# Single-residue swaps in a nanobody against a bacterial toxin

Target, a bacterial toxin (possibly one domain of it): MTGPEIEFEWDDAKSDACFEERGFDFEYAAQIFLGPVLQKPDDRKEYGEPRIRAAGLIEGIPFMVVYTVRGTCLRIISARKMHRKEWIKWQN

Starting nanobody, numbered sequentially along the chain: QLQLVESGGGLVQAGGSMRLSCAASGSVSGQIFGWHRQAPGKQRELVAAIRRSLILYDDSVKGRFTISRDNTKNTVYLQMNSLKVEDTAVYYCARKDSYPLVYEYWGQGTQVTVSS

In silico complex, binder last:
């Protein structure tokens, strides 16, 4: 038996902008989903659909990815590196 | 039901190499698979994970271990080189579900013992 495939999607223009501005794209940031992630609702605004903030490590460096779930697809909305102090606060 | 069967473990001298295999009863191509390990008295920890071209390694094994897959054999591999005594553990293959993004399906594990 095979389970449903996990798919990632995003706005290509946003991913390209992230690469140009921050040095990584959303495909790179998606690596956090392969390991342990800490997740909190993104309640900074009413978005019309649930958004989730996920924090995880890529090669020891903490990243924050905001995403929403659409079926079995994870739609990545934004991604950034986290400051070490921010990462430590997320552990609590 | 999904079955995961690990093989390839055993006794090896420090500095040596070993390859673990995880045979899955279903496709491995679009799924997240991870190798985890648990040393005596320690918590289980992720070692390496793969989905398509995306790969993640724990820092302690980066450069020494390589995760890969063979989609035609429904098998995930862990090539372990430059083994250290600290790598001694039971190694587990696991699959992460798309929801709720946790490793839910586990094999029975295979023992790897690295002697000095």
């Amino acid at each position: 038996m095979t389970g449903p495939e996990i798919e990632f999607e995003w706005d290509d223009a946003k991913s390209d902008a992230c690469f140009e501005e921050r040095g990584f794209d959303f495909e790179y940031a998606a690596q956090i989903f392969l390991g342990p992630v800490l997740q909190k609702p993104d309640d900074r605004k009413e978005y019309g659909e649930p958004r989730i903030r996920a924090a995880g490590l890529i090669e020891g460096i903490p990243f924050m990815v905001v995403y929403t779930v659409r079926g079995t697809c994870l739609r990545i909305i934004s991604a950034r590196k986290m400051h070490r102090k921010e990462w430590i606060k997320w552990q609590n | 039901q999904l079955q995961l069967v690990e093989s390839g473990g055993g006794l090896v001298q420090a500095g040596g190499s070993m390859r673990l295999s995880c045979a899955a009863s279903g496709s491995v191509s679009g799924q997240i698979f991870g190798w985890h390990r648990q040393a005596p008295g320690k918590q289980r920890e992720l070692v390496a994970a793969i989905r398509r071209s995306l790969i993640l390694y724990d820092d302690s094994v980066k450069g020494r271990f390589t995760i890969s897959r063979d989609n035609t054999k429904n098998t995930v591999y862990l090539q372990m080189n430059s083994l250290k005594v600290e790598d001694t553990a039971v190694y587990y293959c696991a699959r992460k579900d798309s929801y709720p993004l946790v490793y839910e399906y586990w094999g029975q594990g295979t023992q790897v013992t690295v002697s000095s």

All structures and binding effects described here came from computation rather than measurement.

## R51H

The R51H mutant, altered in CDR2, ranked far higher than the starting design and became the template. Arg51 had hydrogen-bonded to the backbone of target Ile6, formed a salt bridge with Glu7 and rested against Phe8. His51 gave up the salt bridge but kept the hydrogen bond, and its ring lay against target Ile6, Phe8 and Leu34. A compact ring probably suited this hydrophobic patch better than a long, charged chain. Elsewhere, the backbone of binder Pro100 gained a hydrogen bond to target Gln39.

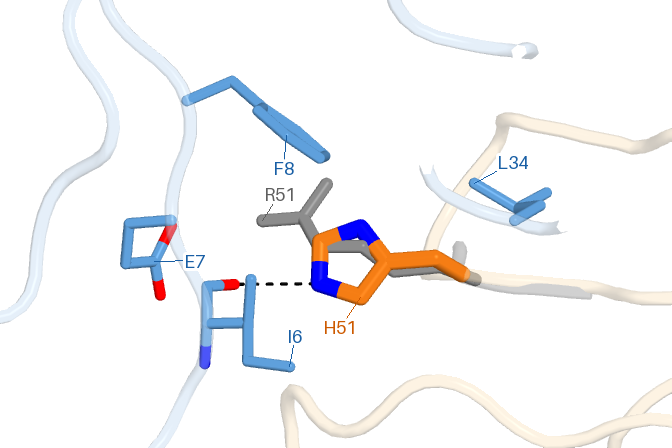
R51H beside target Ile6, Glu7, Phe8 and Leu34, with the old side chain in gray, the new one in orange and target residues in blue. In every panel, a dashed line is a polar contact in that particular model; the text counts only contacts that most of the models share.

## L54H

With L54H in CDR2, the nanobody was predicted to bind much more weakly than the template, and the swap was dropped. Leu54 had nestled among target Phe8, Glu27, Ala30 and Leu34, whereas His54 only grazed Glu27 and Leu34. Binder Ile32 also shifted from target Leu34 to Phe33, and binder Lys62 lost its salt bridge with target Glu59. A flat, polar ring appeared to be a poor substitute for leucine on this largely nonpolar surface.

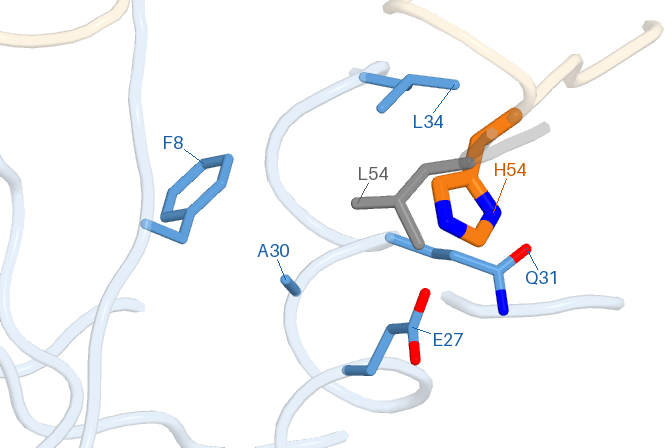
L54H with target Phe8, Glu27, Ala30, Gln31 and Leu34.

## K96V

The CDR3 swap K96V was computed to be highly unfavorable, so Lys96 stayed. The lysine had donated hydrogen bonds to the backbone of target Phe33 and Gly35, which a short, nonpolar valine side chain cannot do. The mutant could not be placed reliably on the target, leaving the loss of these bonds a plausible but unconfirmed cause.

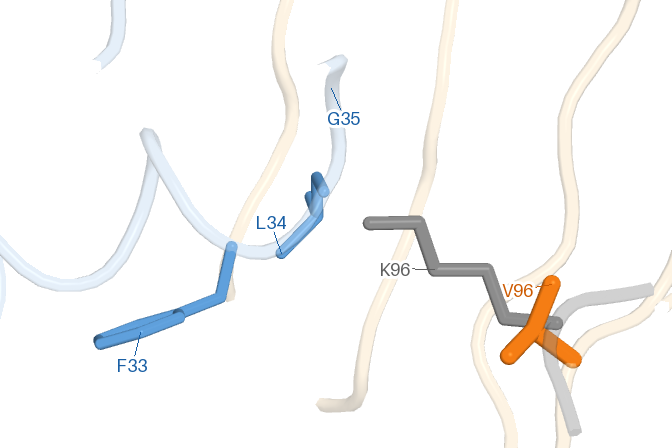
K96V laid onto the template's pose, near target Phe33, Leu34 and Gly35.

## H51F

H51F ranked lower than the template, which kept His51. Phenylalanine still met target Ile6, Phe8 and Leu34, but it lacked a ring nitrogen to bond with the Ile6 backbone. Nearby, binder Leu54 lost contact with target Phe8 and Ala30. Comparing arginine, histidine and phenylalanine suggested that this position benefited from having both the hydrogen bond and a compact ring.

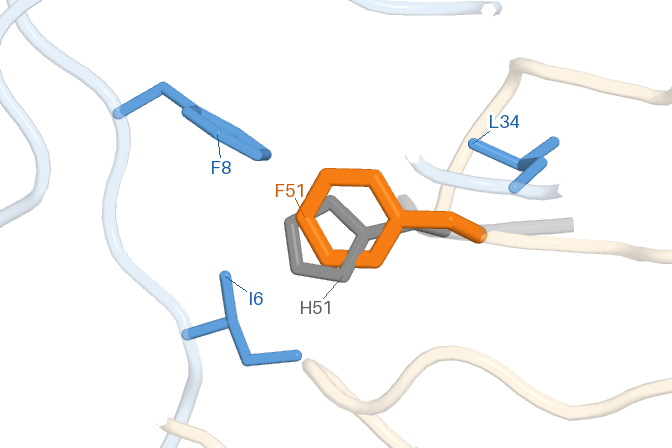
H51F with target Ile6, Phe8 and Leu34.

## L54I

Predicted binding was essentially unchanged by L54I, and the template retained leucine. Ile54 preserved the contacts with target Phe8, Glu27 and Leu34 while exchanging Ala30 for Gln31. Set beside L54H, this result implied that aliphatic character mattered more here than the exact branching of the side chain.

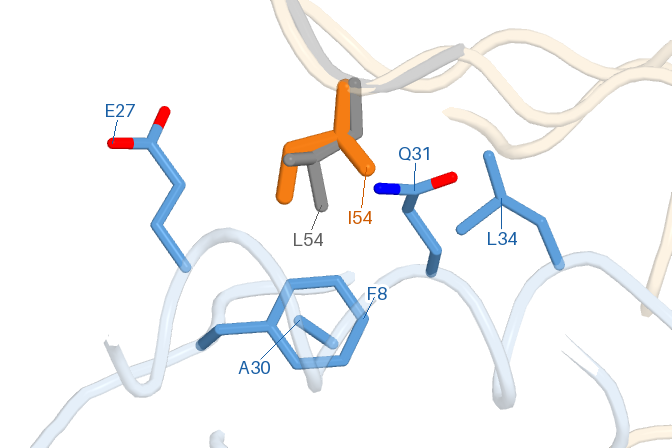
L54I among target Phe8, Glu27, Ala30, Gln31 and Leu34.

## L56H

The CDR2 mutant L56H was predicted to bind more weakly and was set aside. Leu56 had spanned target Leu34 and Ile58, but His56 reached only Leu34. Both partners are aliphatic, so the more polar histidine probably matched them less well while also covering less of the surface.

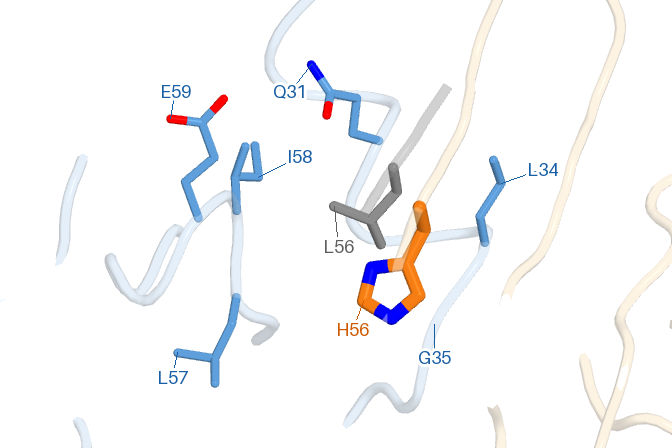
L56H near target Gln31, Leu34, Gly35, Leu57, Ile58 and Glu59.

## P100Q

P100Q, in CDR3, ranked far lower than the template and was not kept. The backbone of Pro100 had hydrogen-bonded to target Gln39, whereas Gln100 made no lasting contact. The neighboring binder residue Leu101 also left target Leu74 and met Gln39 instead. The swap may therefore have altered the path of the loop, costing both a polar link and a hydrophobic contact.

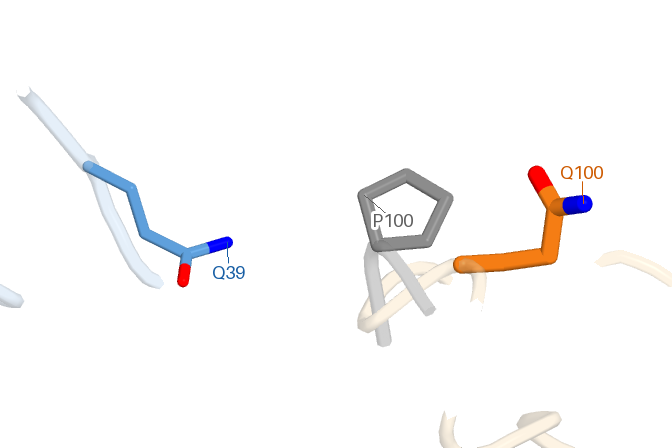
P100Q with target Gln39.

## S29R

The CDR1 swap S29R was computed to be neutral, and Ser29 remained. Serine had only brushed target Glu5, while Arg29 lay against it and formed a salt bridge. The new charge pair brought no evident benefit, perhaps because the cost of desolvating and ordering a flexible arginine offset the attraction.

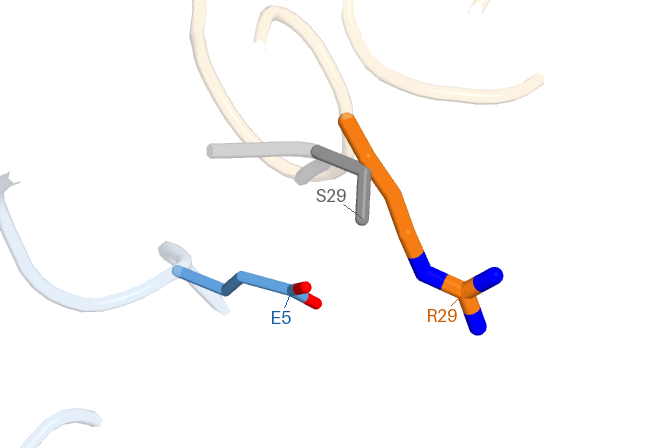
S29R with target Glu5.

## R52N

The R52N mutant, altered in CDR2, ranked about level with the template and was not adopted. Arg52 had formed salt bridges with target Glu5 and Glu7, and Asn52 had no consistent partner. As with S29R, pairing charges with this acidic stretch seemed to contribute little overall.

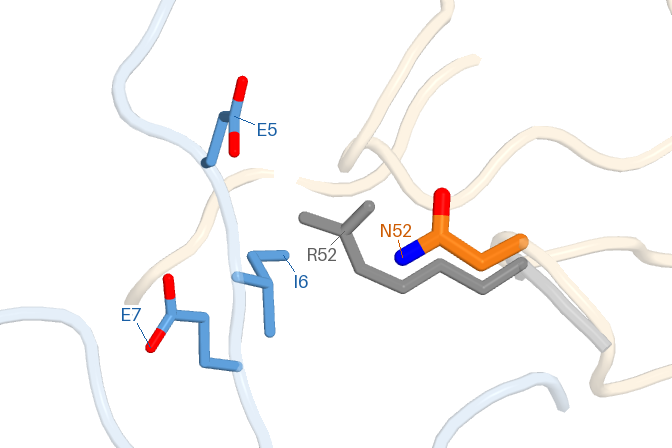
R52N near target Glu5, Ile6 and Glu7.

## Q31F

With Q31F in CDR1, the nanobody was predicted to bind more tightly, and this swap joined R51H in the template. Gln31 had hydrogen-bonded to the backbone of target Gly3 and Pro4. Phe31 replaced those bonds with close packing against Pro4 and Glu5. Aromatic rings associate well with proline and with the methylene groups of glutamate, which may have outweighed hydrogen bonds that water could also supply.

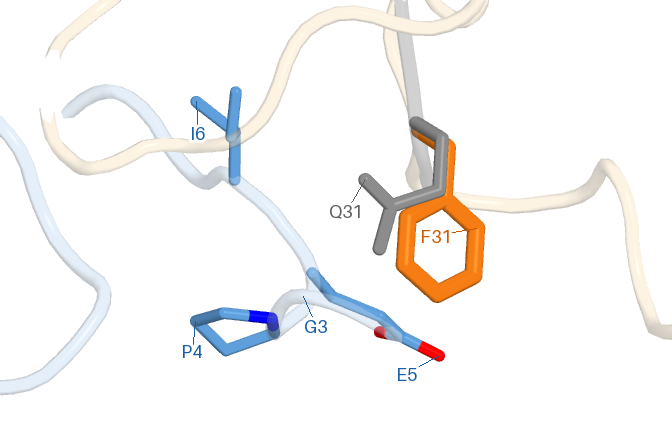
Q31F alongside target Gly3, Pro4, Glu5 and Ile6.

## V102Q

V102Q made no appreciable difference to predicted binding, so the template stood. Neither valine nor glutamine at this CDR3 position held a persistent contact with the target, which probably explained the tolerance. Binder Phe31 picked up a contact with target Gly3, to no apparent advantage.

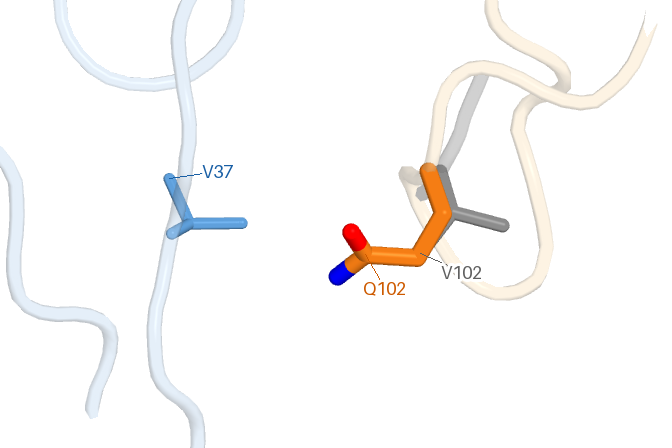
V102Q with target Val37.

## S98G

The CDR3 mutant S98G ranked on a par with the template, and serine was retained. Ser98 had leaned against target Ile6, while Gly98 instead made a main-chain hydrogen bond to the backbone of target Pro4. One interaction may have compensated for the other, leaving the side chain dispensable in this template.

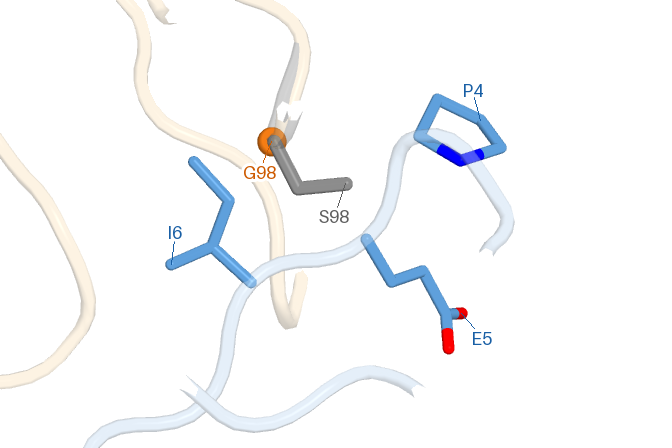
S98G near target Pro4, Glu5 and Ile6.

## D97N

The computed effect of D97N, also in CDR3, was negligible, and the swap was not carried forward. Asp97 had hydrogen-bonded to the backbone of target Gly3, whereas Asn97 only skimmed Ile6. Binder Arg95 gained a hydrogen bond to the backbone of target Thr2, and binder Ser98 lost its contact with target Ile6. These small rearrangements appeared to cancel out.

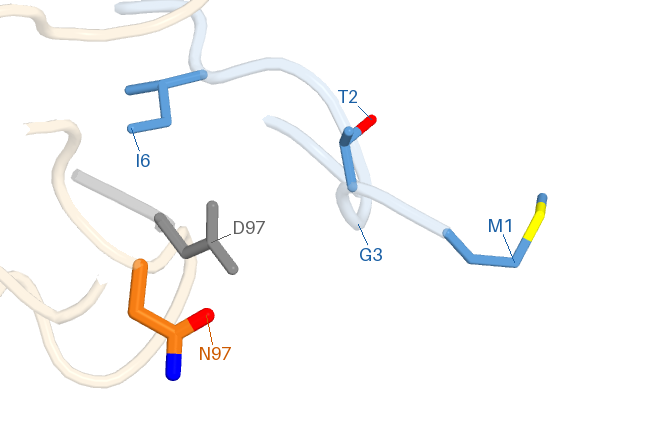
D97N with target Met1, Thr2, Gly3 and Ile6.

## Y105E

Y105E, at the end of CDR3, left the ranking about where it was, and Tyr105 stayed. The tyrosine had hydrogen-bonded to the backbone of target Met1, but Glu105 found no stable partner. Chain ends are often mobile, so a bond to the target's first residue may have been worth little.

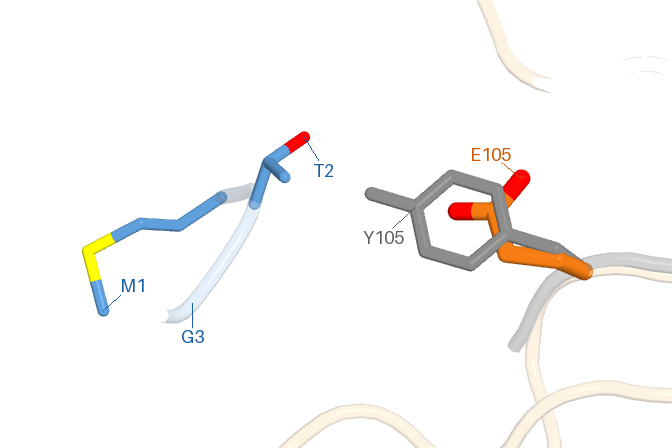
Y105E near target Met1, Thr2 and Gly3.

## P100N

P100N was computed to be favorable and entered the template alongside R51H and Q31F. In the preceding template, Pro100 had made only glancing contact with target Gln39, whereas the backbone of Asn100 hydrogen-bonded to it. Other parts of CDR3 also engaged: binder Arg95 bonded to the backbone of target Thr2, and binder Ser98 and Tyr99 both met target Gly3.

Because the similarly polar glutamine had ranked far lower in an earlier template, neither removing proline nor adding an amide was a sufficient explanation. Asparagine readily adopts turn conformations and may have helped the loop settle against the target.

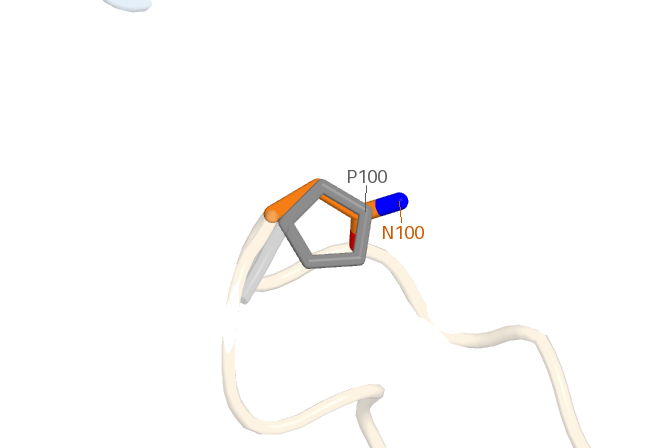
P100N, with no target residue close enough to be drawn.

## G30N

The CDR1 mutant G30N ranked lower than the new template and was discarded. Asn30 preserved the main-chain hydrogen bond that Gly30 had made to the backbone of target Ile6, and it added a hydrogen bond and packing with target Glu5. However, binder Leu2 lost contact with target Thr2, binder His51 parted from target Leu34, and binder Arg52 lost its salt bridge with target Glu5. Making room for a side chain here apparently disturbed the surrounding fit by more than the local gains repaid.

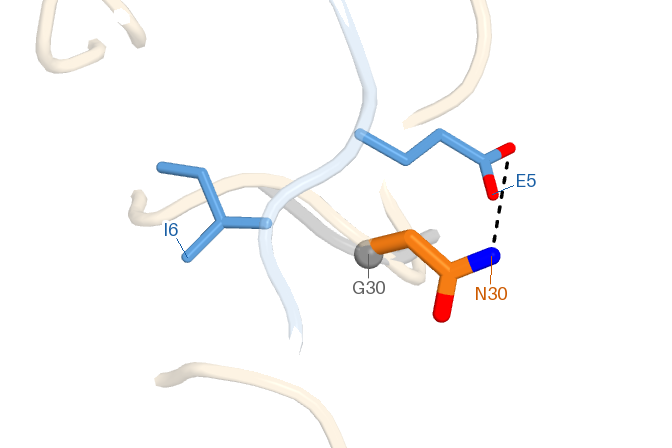
G30N with target Glu5 and Ile6.

## A49W

Much weaker binding was predicted for the CDR2 swap A49W, so alanine was kept. The methyl group of Ala49 had sat directly against target Leu34. No dependable bound arrangement emerged for the mutant, and its contacts could not be assessed. The likeliest explanation was that tryptophan was too large for the space.

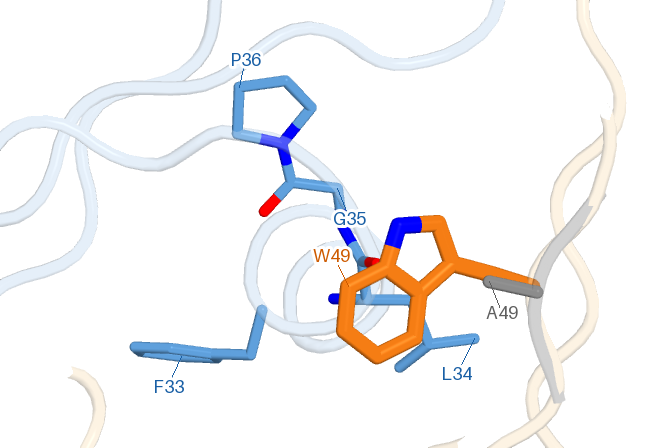
A49W laid onto the template's pose, near target Phe33, Leu34, Gly35 and Pro36.

## S98I

S98I was computed to be unfavorable and was not retained. In this template, Ser98 touched target Gly3, Pro4 and Ile6 and hydrogen-bonded to the Pro4 backbone. Ile98 kept Ile6 and reached target Thr72 but lost the rest. Binder Tyr99 also separated from target Gly3, although binder Phe31 gained contact with it. Since glycine had been tolerated earlier, the branched bulk of isoleucine was a more likely cause than the missing hydroxyl alone.

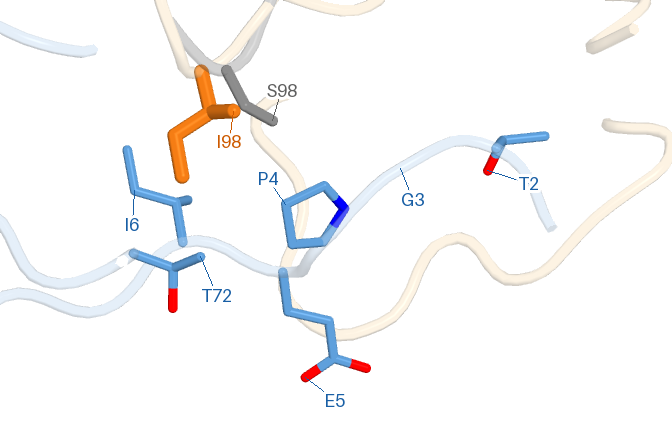
S98I with target Thr2, Gly3, Pro4, Glu5, Ile6 and Thr72.

## R95K

The CDR3 mutant R95K was predicted to bind about as tightly as the template, which was left unchanged. Arg95 had lain against target Thr2 and bonded to its backbone. Lys95 also hydrogen-bonded to Thr2, and binder Tyr105 came into contact with the same residue. Either long, basic side chain seemed adequate here.

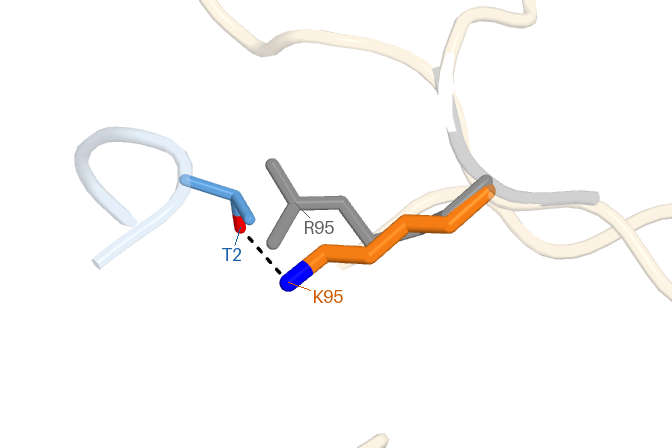
R95K with target Thr2.

## The final design

The highest-ranked design carried R51H, Q31F and P100N. It was predicted to bind much more tightly than the starting nanobody, and its interface was modelled with confidence.

Final sequence: QLQLVESGGGLVQAGGSMRLSCAASGSVSGFIFGWHRQAPGKQRELVAAIHRSLILYDDSVKGRFTISRDNTKNTVYLQMNSLKVEDTAVYYCARKDSYNLVYEYWGQGTQVTVSS

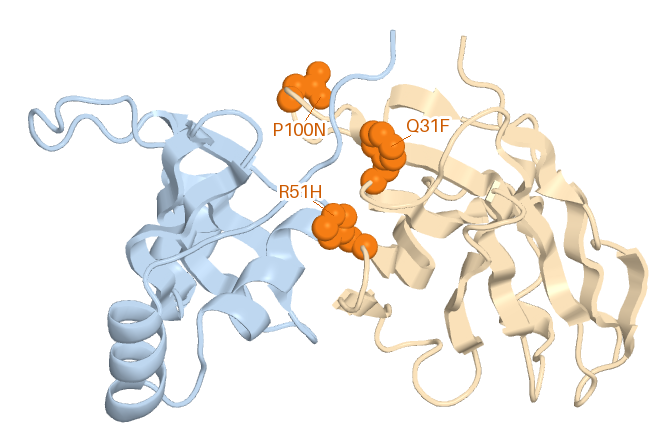
The whole final complex, with the target in pale blue, the binder in pale orange and the side chains that differ from the start as orange spheres.

## What the predictions favored

The predictions favored close, mostly nonpolar coverage of target Leu34 and the nearby Ile6 and Phe8, supplied by binder Ile32, Ala49, His51, Leu54 and Leu56. Among the residues tried, the preferences were a small side chain at 49, leucine or isoleucine at 54, and leucine at 56. Position 51 did best with histidine, which combined ring packing with a hydrogen bond to the target backbone.

Around this patch, the favored design bonded to the target's main chain through binder Gly30, Lys96 and Tyr103, although Tyr103 was never varied. An aromatic ring at binder position 31 suited target Pro4 and Glu5. In CDR3, the predictions preferred a small residue at 98 and asparagine at 100, with binder Leu101 resting against target Phe33 and Leu74.

The swaps to avoid were those that added bulk at binder positions 30, 49 or 98, put histidine in place of Leu54 or Leu56, removed the hydrogen-bonding group at 51 or 96, or placed glutamine at 100. Adding or removing salt bridges at 29 and 52 made little predicted difference, as did the swaps tried at 95, 97, 102 and 105. Overall, the predictions favored a snug hydrophobic fit and well-placed backbone hydrogen bonds over additional charge pairs.